Designing a nanobody against an arginine-rich surface of a Vibrio integrase

A surface rich in arginine poses a particular chemical problem. Each arginine offers a positive charge, hydrogen-bond donors and a flat face, and a binder that covers it must make up for the water it displaces. The target here is a tyrosine-type recombinase/integrase from Vibrio, possibly a single domain of it, and the binder is a 119-residue nanobody. All structures and outcomes described are computed predictions, and none comes from an assay.

Target sequence: MITGIEWEFIDSHTLGKVKVIHQDNTRVRYLSKEEEKALLAALTSRDARLRESLAATAHAGRYVDYLEPLIVMAMHTGLRRGELLTLRWEHISLPNRYLTIRSENAKSKKRRTVPLNDTVFHLLEAWRVQNPNADVVFVHRGQPVSVFSYPWRNLLKEAKIEQFRFHDLRHHFASKLVMAGVDLNTVRELLGHADLKMTLRYAHLAPEHKAAAVNLIG

Starting nanobody: QVQLAETGGGLVQPGGARTLSCAASESITKFYNLGWYRQAPGKPRELVAEIYSDGVTLYGDSLKGRFTISRDNAANTVNLQMNNLAPEDTALYYCNAELDTIYEYEEYWGQGTQVTVSS

Modelled complex:
Amino acid sequence: MITGIEWEFIDSHTLGKVKVIHQDNTRVRYLSKEEEKALLAALTSRDARLRESLAATAHAGRYVDYLEPLIVMAMHTGLRRGELLTLRWEHISLPNRYLTIRSENAKSKKRRTVPLNDTVFHLLEAWRVQNPNADVVFVHRGQPVSVFSYPWRNLLKEAKIEQFRFHDLRHHFASKLVMAGVDLNTVRELLGHADLKMTLRYAHLAPEHKAAAVNLIG
Amino acid sequence: QVQLAETGGGLVQPGGARTLSCAASESITKFYNLGWYRQAPGKPRELVAEIYSDGVTLYGDSLKGRFTISRDNAANTVNLQMNNLAPEDTALYYCNAELDTIYEYEEYWGQGTQVTVSS
């Protein structure tokens, strides 16, 4: 349970039965520079193979299909798999460079705004041109993407990346932010964590912050 | 909350076989991913096998062909068949379940079951 679940989600009769979320630091998996390069190279190689087998009209776009856009989007926004696969174009403002995760299907009524860096902005521009009539952002052969486990696992095998889940791209996003010195509460907000406790798993990745933090006020 | 309970561990002779079972307190059809991990003394925890909601399976390196993951929706279990066991397979084996919906992401772990392959 990622919880920072609020106490009202826990039945009063079951507090002693709540399984504590495993705070195993060996489970914060993120890509090294070499692994990130290998993943992107594997994407390029896969996309080249697919272009060779596609009709000329499918060959014309920047992206051969959804997989590269999906992975890069996950890496640069930290969105959950379910948030990515249900993202709609109406929730993205390209001029203002943000997207909104709506809570209409969530248990909470909270929304969060996720800013788009240059990588994601240009990705979405190009992908929108290729999918001008789609309502959902990530489509395959005109249909919303629902399961991509086979192409994902084949990609990891080609890249020789072991012990890496798709959800680890979100850990990768958070880890890179923390290593760059972004404060944990900002990371919490970007990830949509209800409780900072959920974000503490990344705390050990921060640079030497105690000395730097004290120096900011002195 | 989801509870995972592993059974089937114990002492086994080299070359032997063993089936681990993980019972879940909720329907296993709700999870995006179910898996088995192991941790030998002094080593990091590593993936043994995983099975996705679409039926795709993946295995750790060099485990392919010796280990088989499966799920039994009727029994509400995820199982690991291990064949031709060797001393290097000695480890604490953990069941894992990944809930991944538009509402939430949760990861659940069992307490683990020890498999010891005698030398």

Numbering runs sequentially along each chain and follows no antibody scheme. The starting design is the first running best.

Once Y to I at position 105 is in the sequence, predicted affinity is far lower. In the binder's CDR3 loop, Y105 rests against the target's H167. With isoleucine no reliable complex is modelled, suggesting that a branched aliphatic group cannot stand in for the ring.

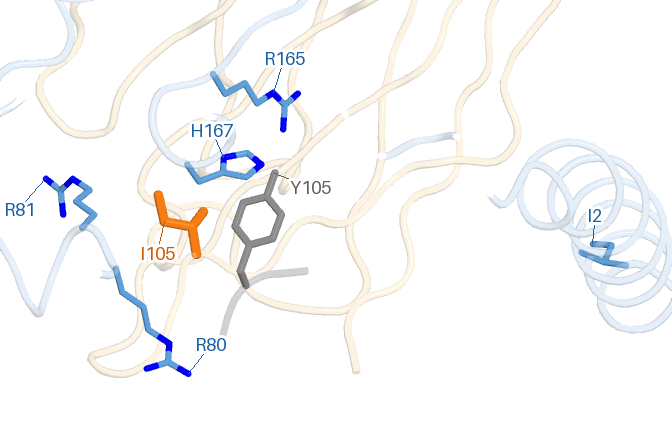
Y to I at position 105 near target R80, R165 and H167, with the old side chain gray, the new one orange and target residues blue. Dashes in these pictures mark polar contacts in a single prediction; the text follows the consensus of the predictions, so the two can differ.

Per the model, N to D at position 96 with Y to D at position 105 severely impairs recognition of the target. These CDR3 residues originally hydrogen-bond to the target's R165 and lie against its H167, respectively. Although acids might seem suited to a basic site, no dependable pose emerges.

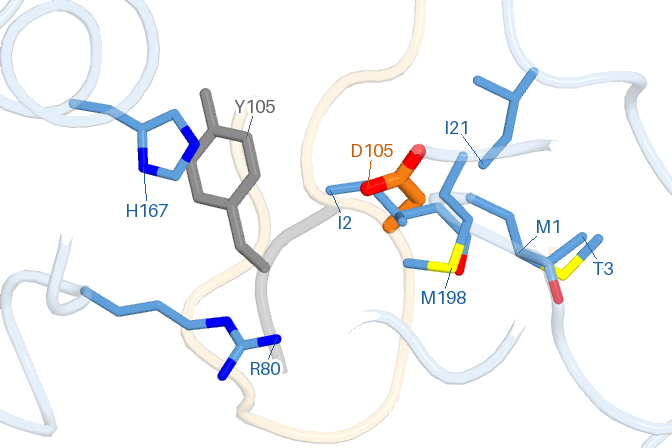
Y to D at position 105, laid onto the earlier pose, near target R80 and H167.

Predicted affinity following L to S at position 58 turns out higher. In CDR2, leucine only leans on the target's helical R153, whereas serine keeps that contact and adds a hydrogen bond, a plausible source of the gain. As the pose adjusts, binder V56 reaches target S149 and binder I102 leaves target G82. This mutant becomes the running best.

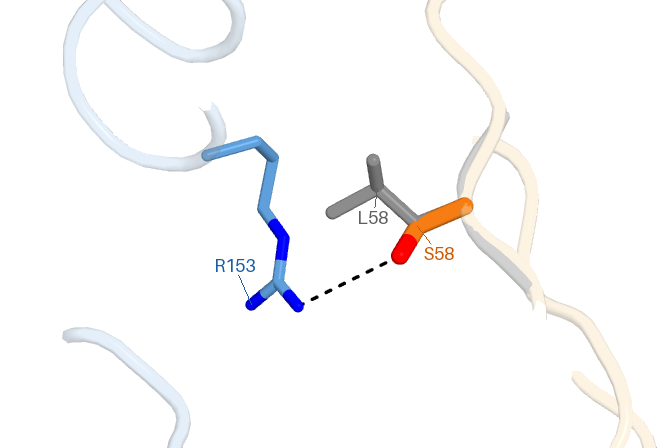
L to S at position 58 beside target R153.

For the mutant with D to N at position 54, computed binding is weaker than that of the running best. Both side chains at this CDR2 position touch the target's V147, but binder V56 loses target S149. The negative charge may help to seat the loop.

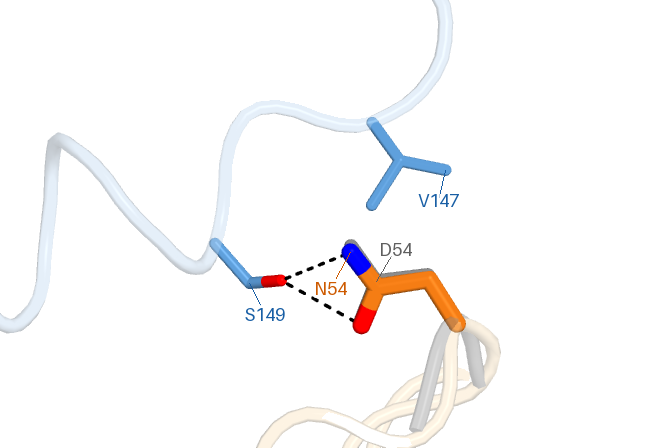
D to N at position 54 near target V147 and S149, with the old binder laid onto the new pose.

The predicted outcome of N to I at position 96 with Y to G at position 105 is a greatly destabilized complex. The pair removes both the amide that bonds to target R165 and the ring that meets target H167, and the nanobody finds no convincing placement.

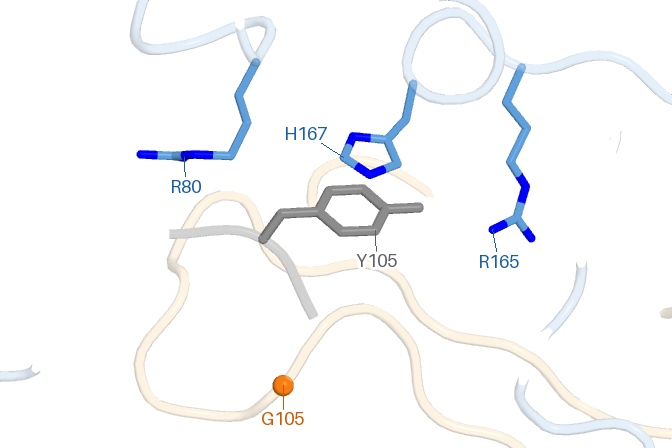
Y to G at position 105, laid onto the earlier pose, near target R80, R165 and H167.

With D to S at position 54, the nanobody is expected to bind less strongly than the running best. Serine still touches target V147, and binder I102 regains target G82, but binder V56 again loses target S149. A second neutral substitute thus supports a role for the carboxylate.

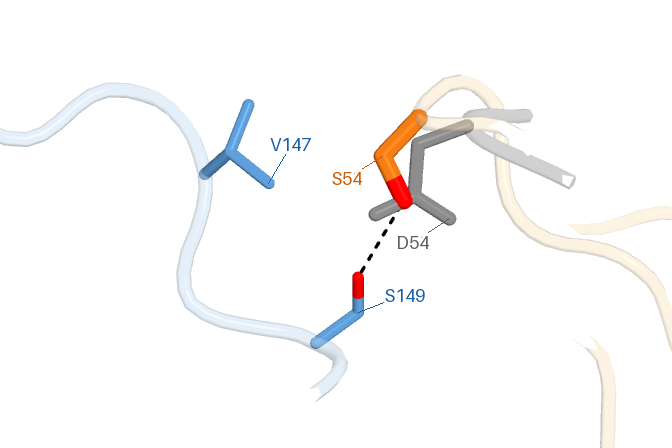
D to S at position 54 near target V147 and S149.

Once Y to G at position 105 is introduced alone, predicted affinity falls steeply. No side chain remains to meet the target's H167, and no trustworthy pose is found. This replacement is therefore damaging enough without any change at position 96.

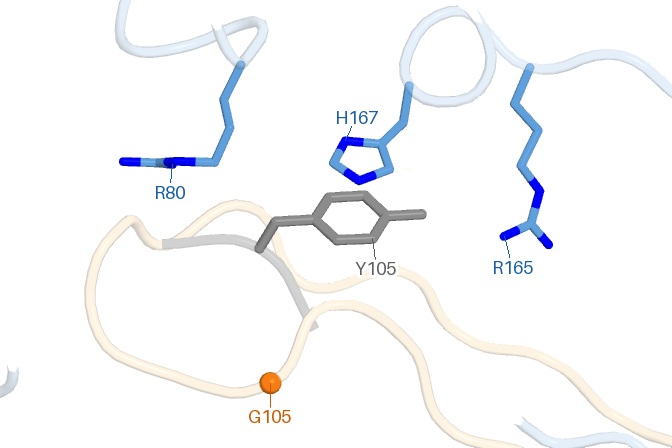
Y to G at position 105, laid onto the earlier pose, with target R80, R165 and H167.

Per the model, E to R at position 106 probably enhances recognition of the target. The CDR3 glutamate forms a salt bridge with target K107, whereas the arginine has no persistent partner on the target. The pose moves, but the contacts do not explain the gain. This mutant, which retains S58, becomes the running best.

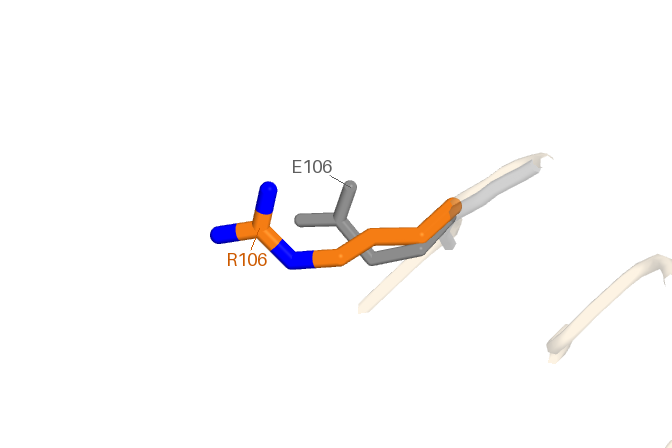
E to R at position 106, with the old binder laid onto the new pose and no target residue close enough to draw.

Predicted affinity following N to D at position 96 with Y to R at position 103 turns out lower. Binder N96 by now only grazes target R165, and aspartate turns this into a salt bridge. At CDR3 position 103, both side chains merely brush target E104. The added ion pair does not suffice, and neither replacement can be singled out as the cause.

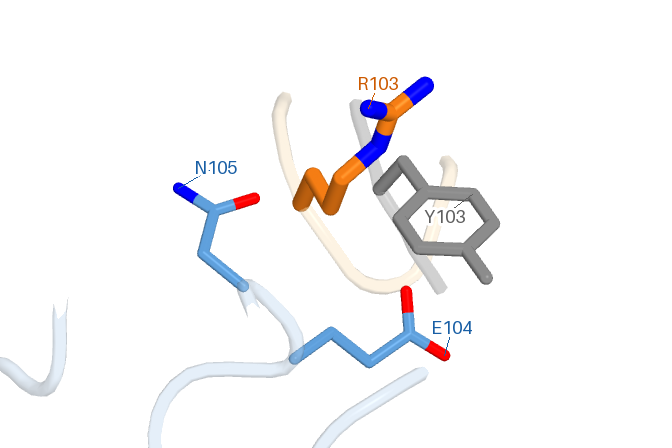
Y to R at position 103 near target E104 and N105.

For the mutant with S to Y at position 58 and I to K at position 102, computed binding is stronger than that of the running best. Tyrosine lies against target R153 without serine's hydrogen bond, while binder Y52 gains one to that arginine. In CDR3, lysine keeps isoleucine's contact with target T86, gives up G82 and bonds to R80 through its own backbone. Binder D100 moves its salt bridge from target R81 to R80 and gains a hydrogen bond to the R81 backbone. The benefit may lie in this reseating, and both replacements are carried forward together.

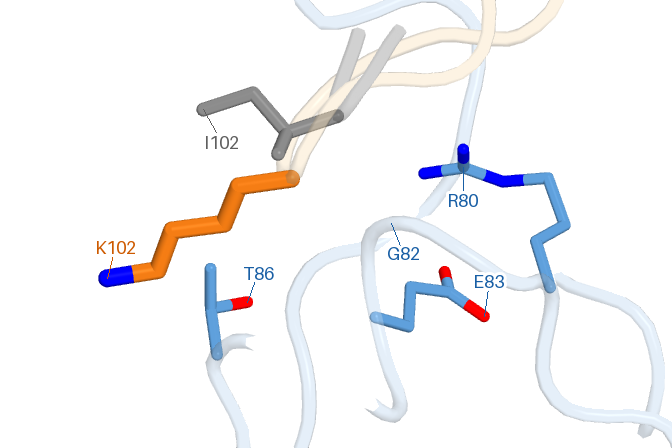
I to K at position 102 among target R80, G82, E83 and T86.

The predicted outcome of D to S at position 100 is a less stable complex. The aspartate pairs with target R80 and accepts hydrogen bonds from the backbone of R81 and G82, whereas serine keeps only its own backbone bond to R81. Binder T101 and K102 also release R80, and new bonds to target R165 do not compensate. The carboxylate appears to anchor this stretch of CDR3.

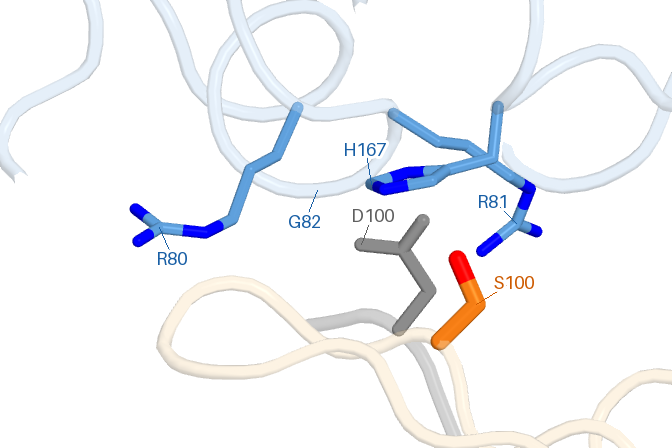
D to S at position 100 near target R80, R81 and G82.

With Y to S at position 52 and Y to M at position 103, the nanobody is expected to bind far less strongly. In CDR2, Y52 covers target S149 and R153 and hydrogen-bonds to the latter, while serine scarcely reaches the surface. Position 103 trades target R102 for N105, and binder D54 and V56 both lose target S149. A loosened CDR2 is a plausible cause, though neither replacement is tested alone.

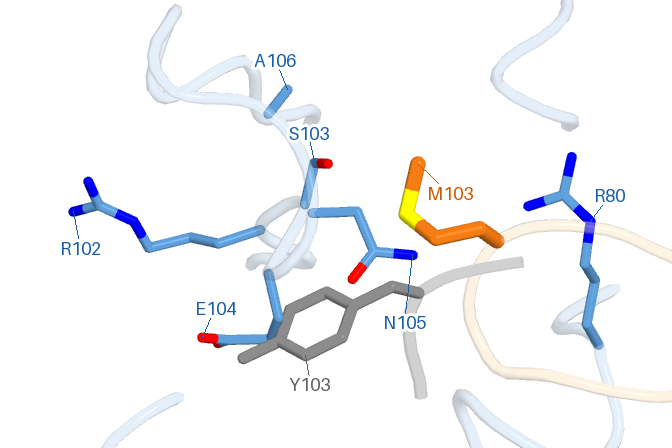
Y to M at position 103 near target R102, E104 and N105.

Once D to V at position 54 and E to M at position 107 are in the sequence, predicted affinity is far lower. Valine touches target V147 but cannot make the hydrogen bond that aspartate now forms with S149. In CDR3, methionine reduces a salt bridge with target R165 to simple contact. Binder Y52 also leaves target R153. The loss of either acid may contribute.

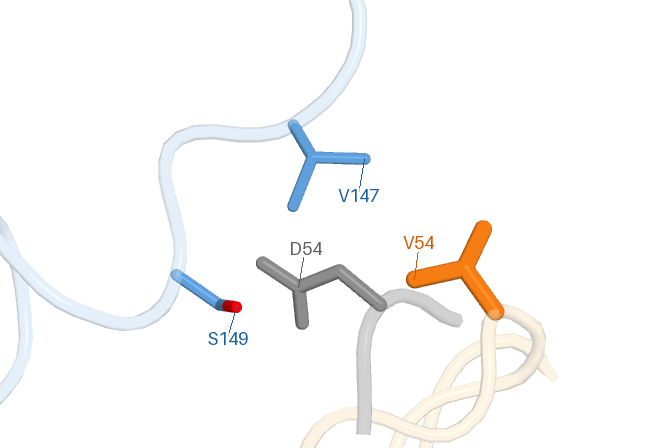
D to V at position 54 near target V147 and S149.

Per the model, Y to R at position 105 severely impairs recognition. The tyrosine now sits against both R80 and H167 of the target, and arginine yields no credible pose. Losing the ring probably matters, and repulsion from R80 may add to the cost.

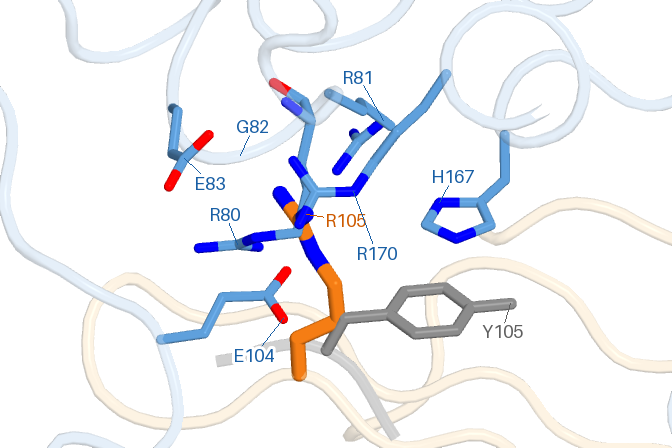
Y to R at position 105, laid onto the earlier pose, near target R80, H167 and R170.

Predicted affinity following Y to F at position 105 turns out lower. Phenylalanine keeps target H167 but loses R80, and binder D100 switches its salt bridge back to target R81. The loss is milder than for any non-aromatic substitute, suggesting that the ring does much of the work and the hydroxyl helps to position it.

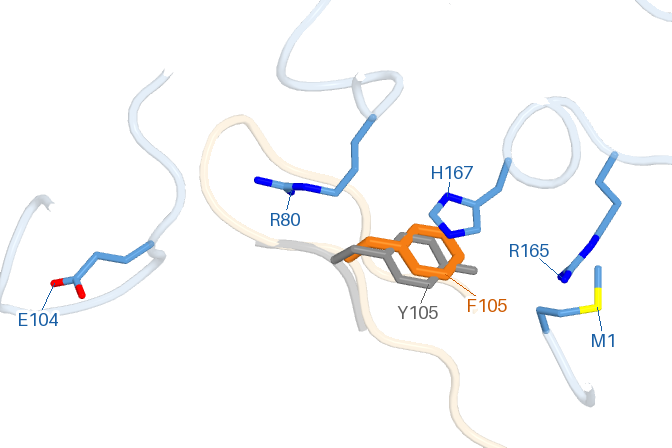
Y to F at position 105 near target R80, R165 and H167.

For the mutant with Y to L at position 32 and Y to D at position 105, computed binding is much weaker. In CDR1, leucine preserves the contact with target R81. Aspartate forms salt bridges with target R80 and R170 and a hydrogen bond to H167, yet binder D100 loses its salt bridge to R80 and its backbone bond to R81. The new ion pairs may come at the expense of that anchor, although the leucine could share the blame.

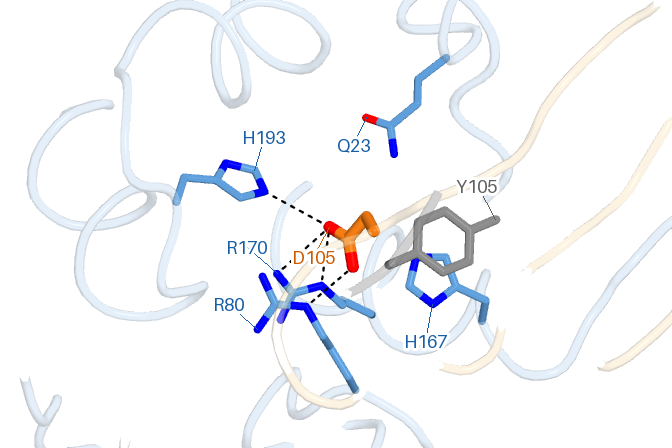
Y to D at position 105 near target R80, H167 and R170, with the old binder laid onto the new pose.

The predicted outcome of D to Y at position 100 is a greatly destabilized complex, with no reliable pose. Like serine, tyrosine lacks the charge that engages target R80, and its bulk probably fits poorly against the backbone of R81 and G82.

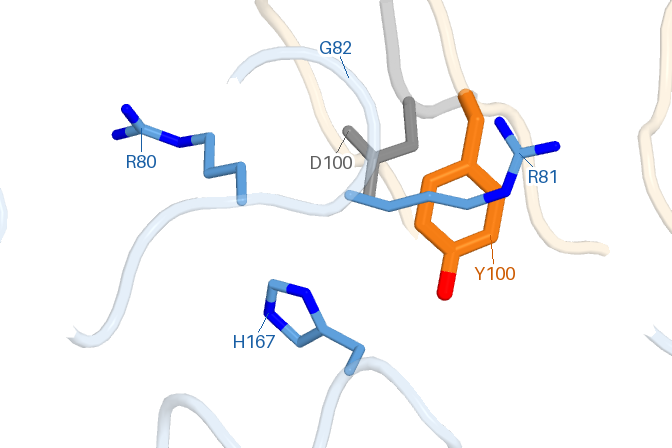
D to Y at position 100 near target R80, R81 and G82.

With T to I at position 101, the nanobody is expected to bind far less strongly than the running best. The threonine's backbone bonds to target R80, while isoleucine makes no lasting contact, and binder D100 and K102 lose their bonds to R80 too. Since isoleucine has the same backbone groups, the threonine side chain may serve to shape the loop.

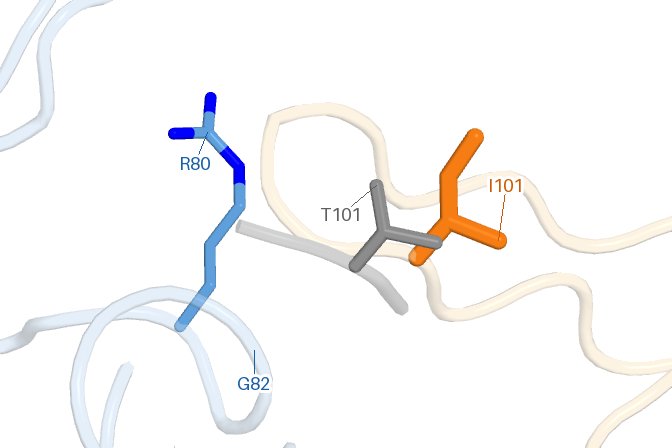
T to I at position 101 near target R80 and G82.

The best design overall differs from the start by L to Y at position 58, I to K at position 102 and E to R at position 106. It has a confidently modelled interface and is predicted to bind far better than the starting nanobody.

Final nanobody: QVQLAETGGGLVQPGGARTLSCAASESITKFYNLGWYRQAPGKPRELVAEIYSDGVTYYGDSLKGRFTISRDNAANTVNLQMNNLAPEDTALYYCNAELDTKYEYREYWGQGTQVTVSS

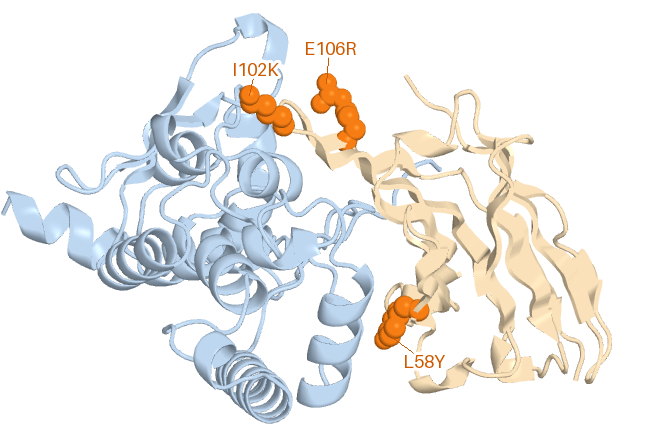
The whole final complex, with the target pale blue, the binder pale orange and the side chains that differ from the start as orange spheres.

The predictions favor a binder whose CDR3 fits closely around the target's R80, R81 and G82. This calls for aspartate at binder position 100, threonine at 101, and tyrosine at 105 lying against target R80 and H167. On the target's V147 to R153 stretch, they favor aspartate at binder position 54 and, on evidence from paired replacements only, tyrosines at 52 and 58. Binder E50 pairs with target R153, and binder E98 and E107 with target R165, though none is tested alone. Lysine at 102 is supported only alongside Y58, and arginine at 106 helps for reasons the contacts leave open.

The predictions disfavor non-aromatic residues at binder position 105, neutral residues at 54 or 100, and isoleucine at 101. They also caution against adding acids simply because the site is basic, since a new salt bridge is no guarantee of better modelled binding.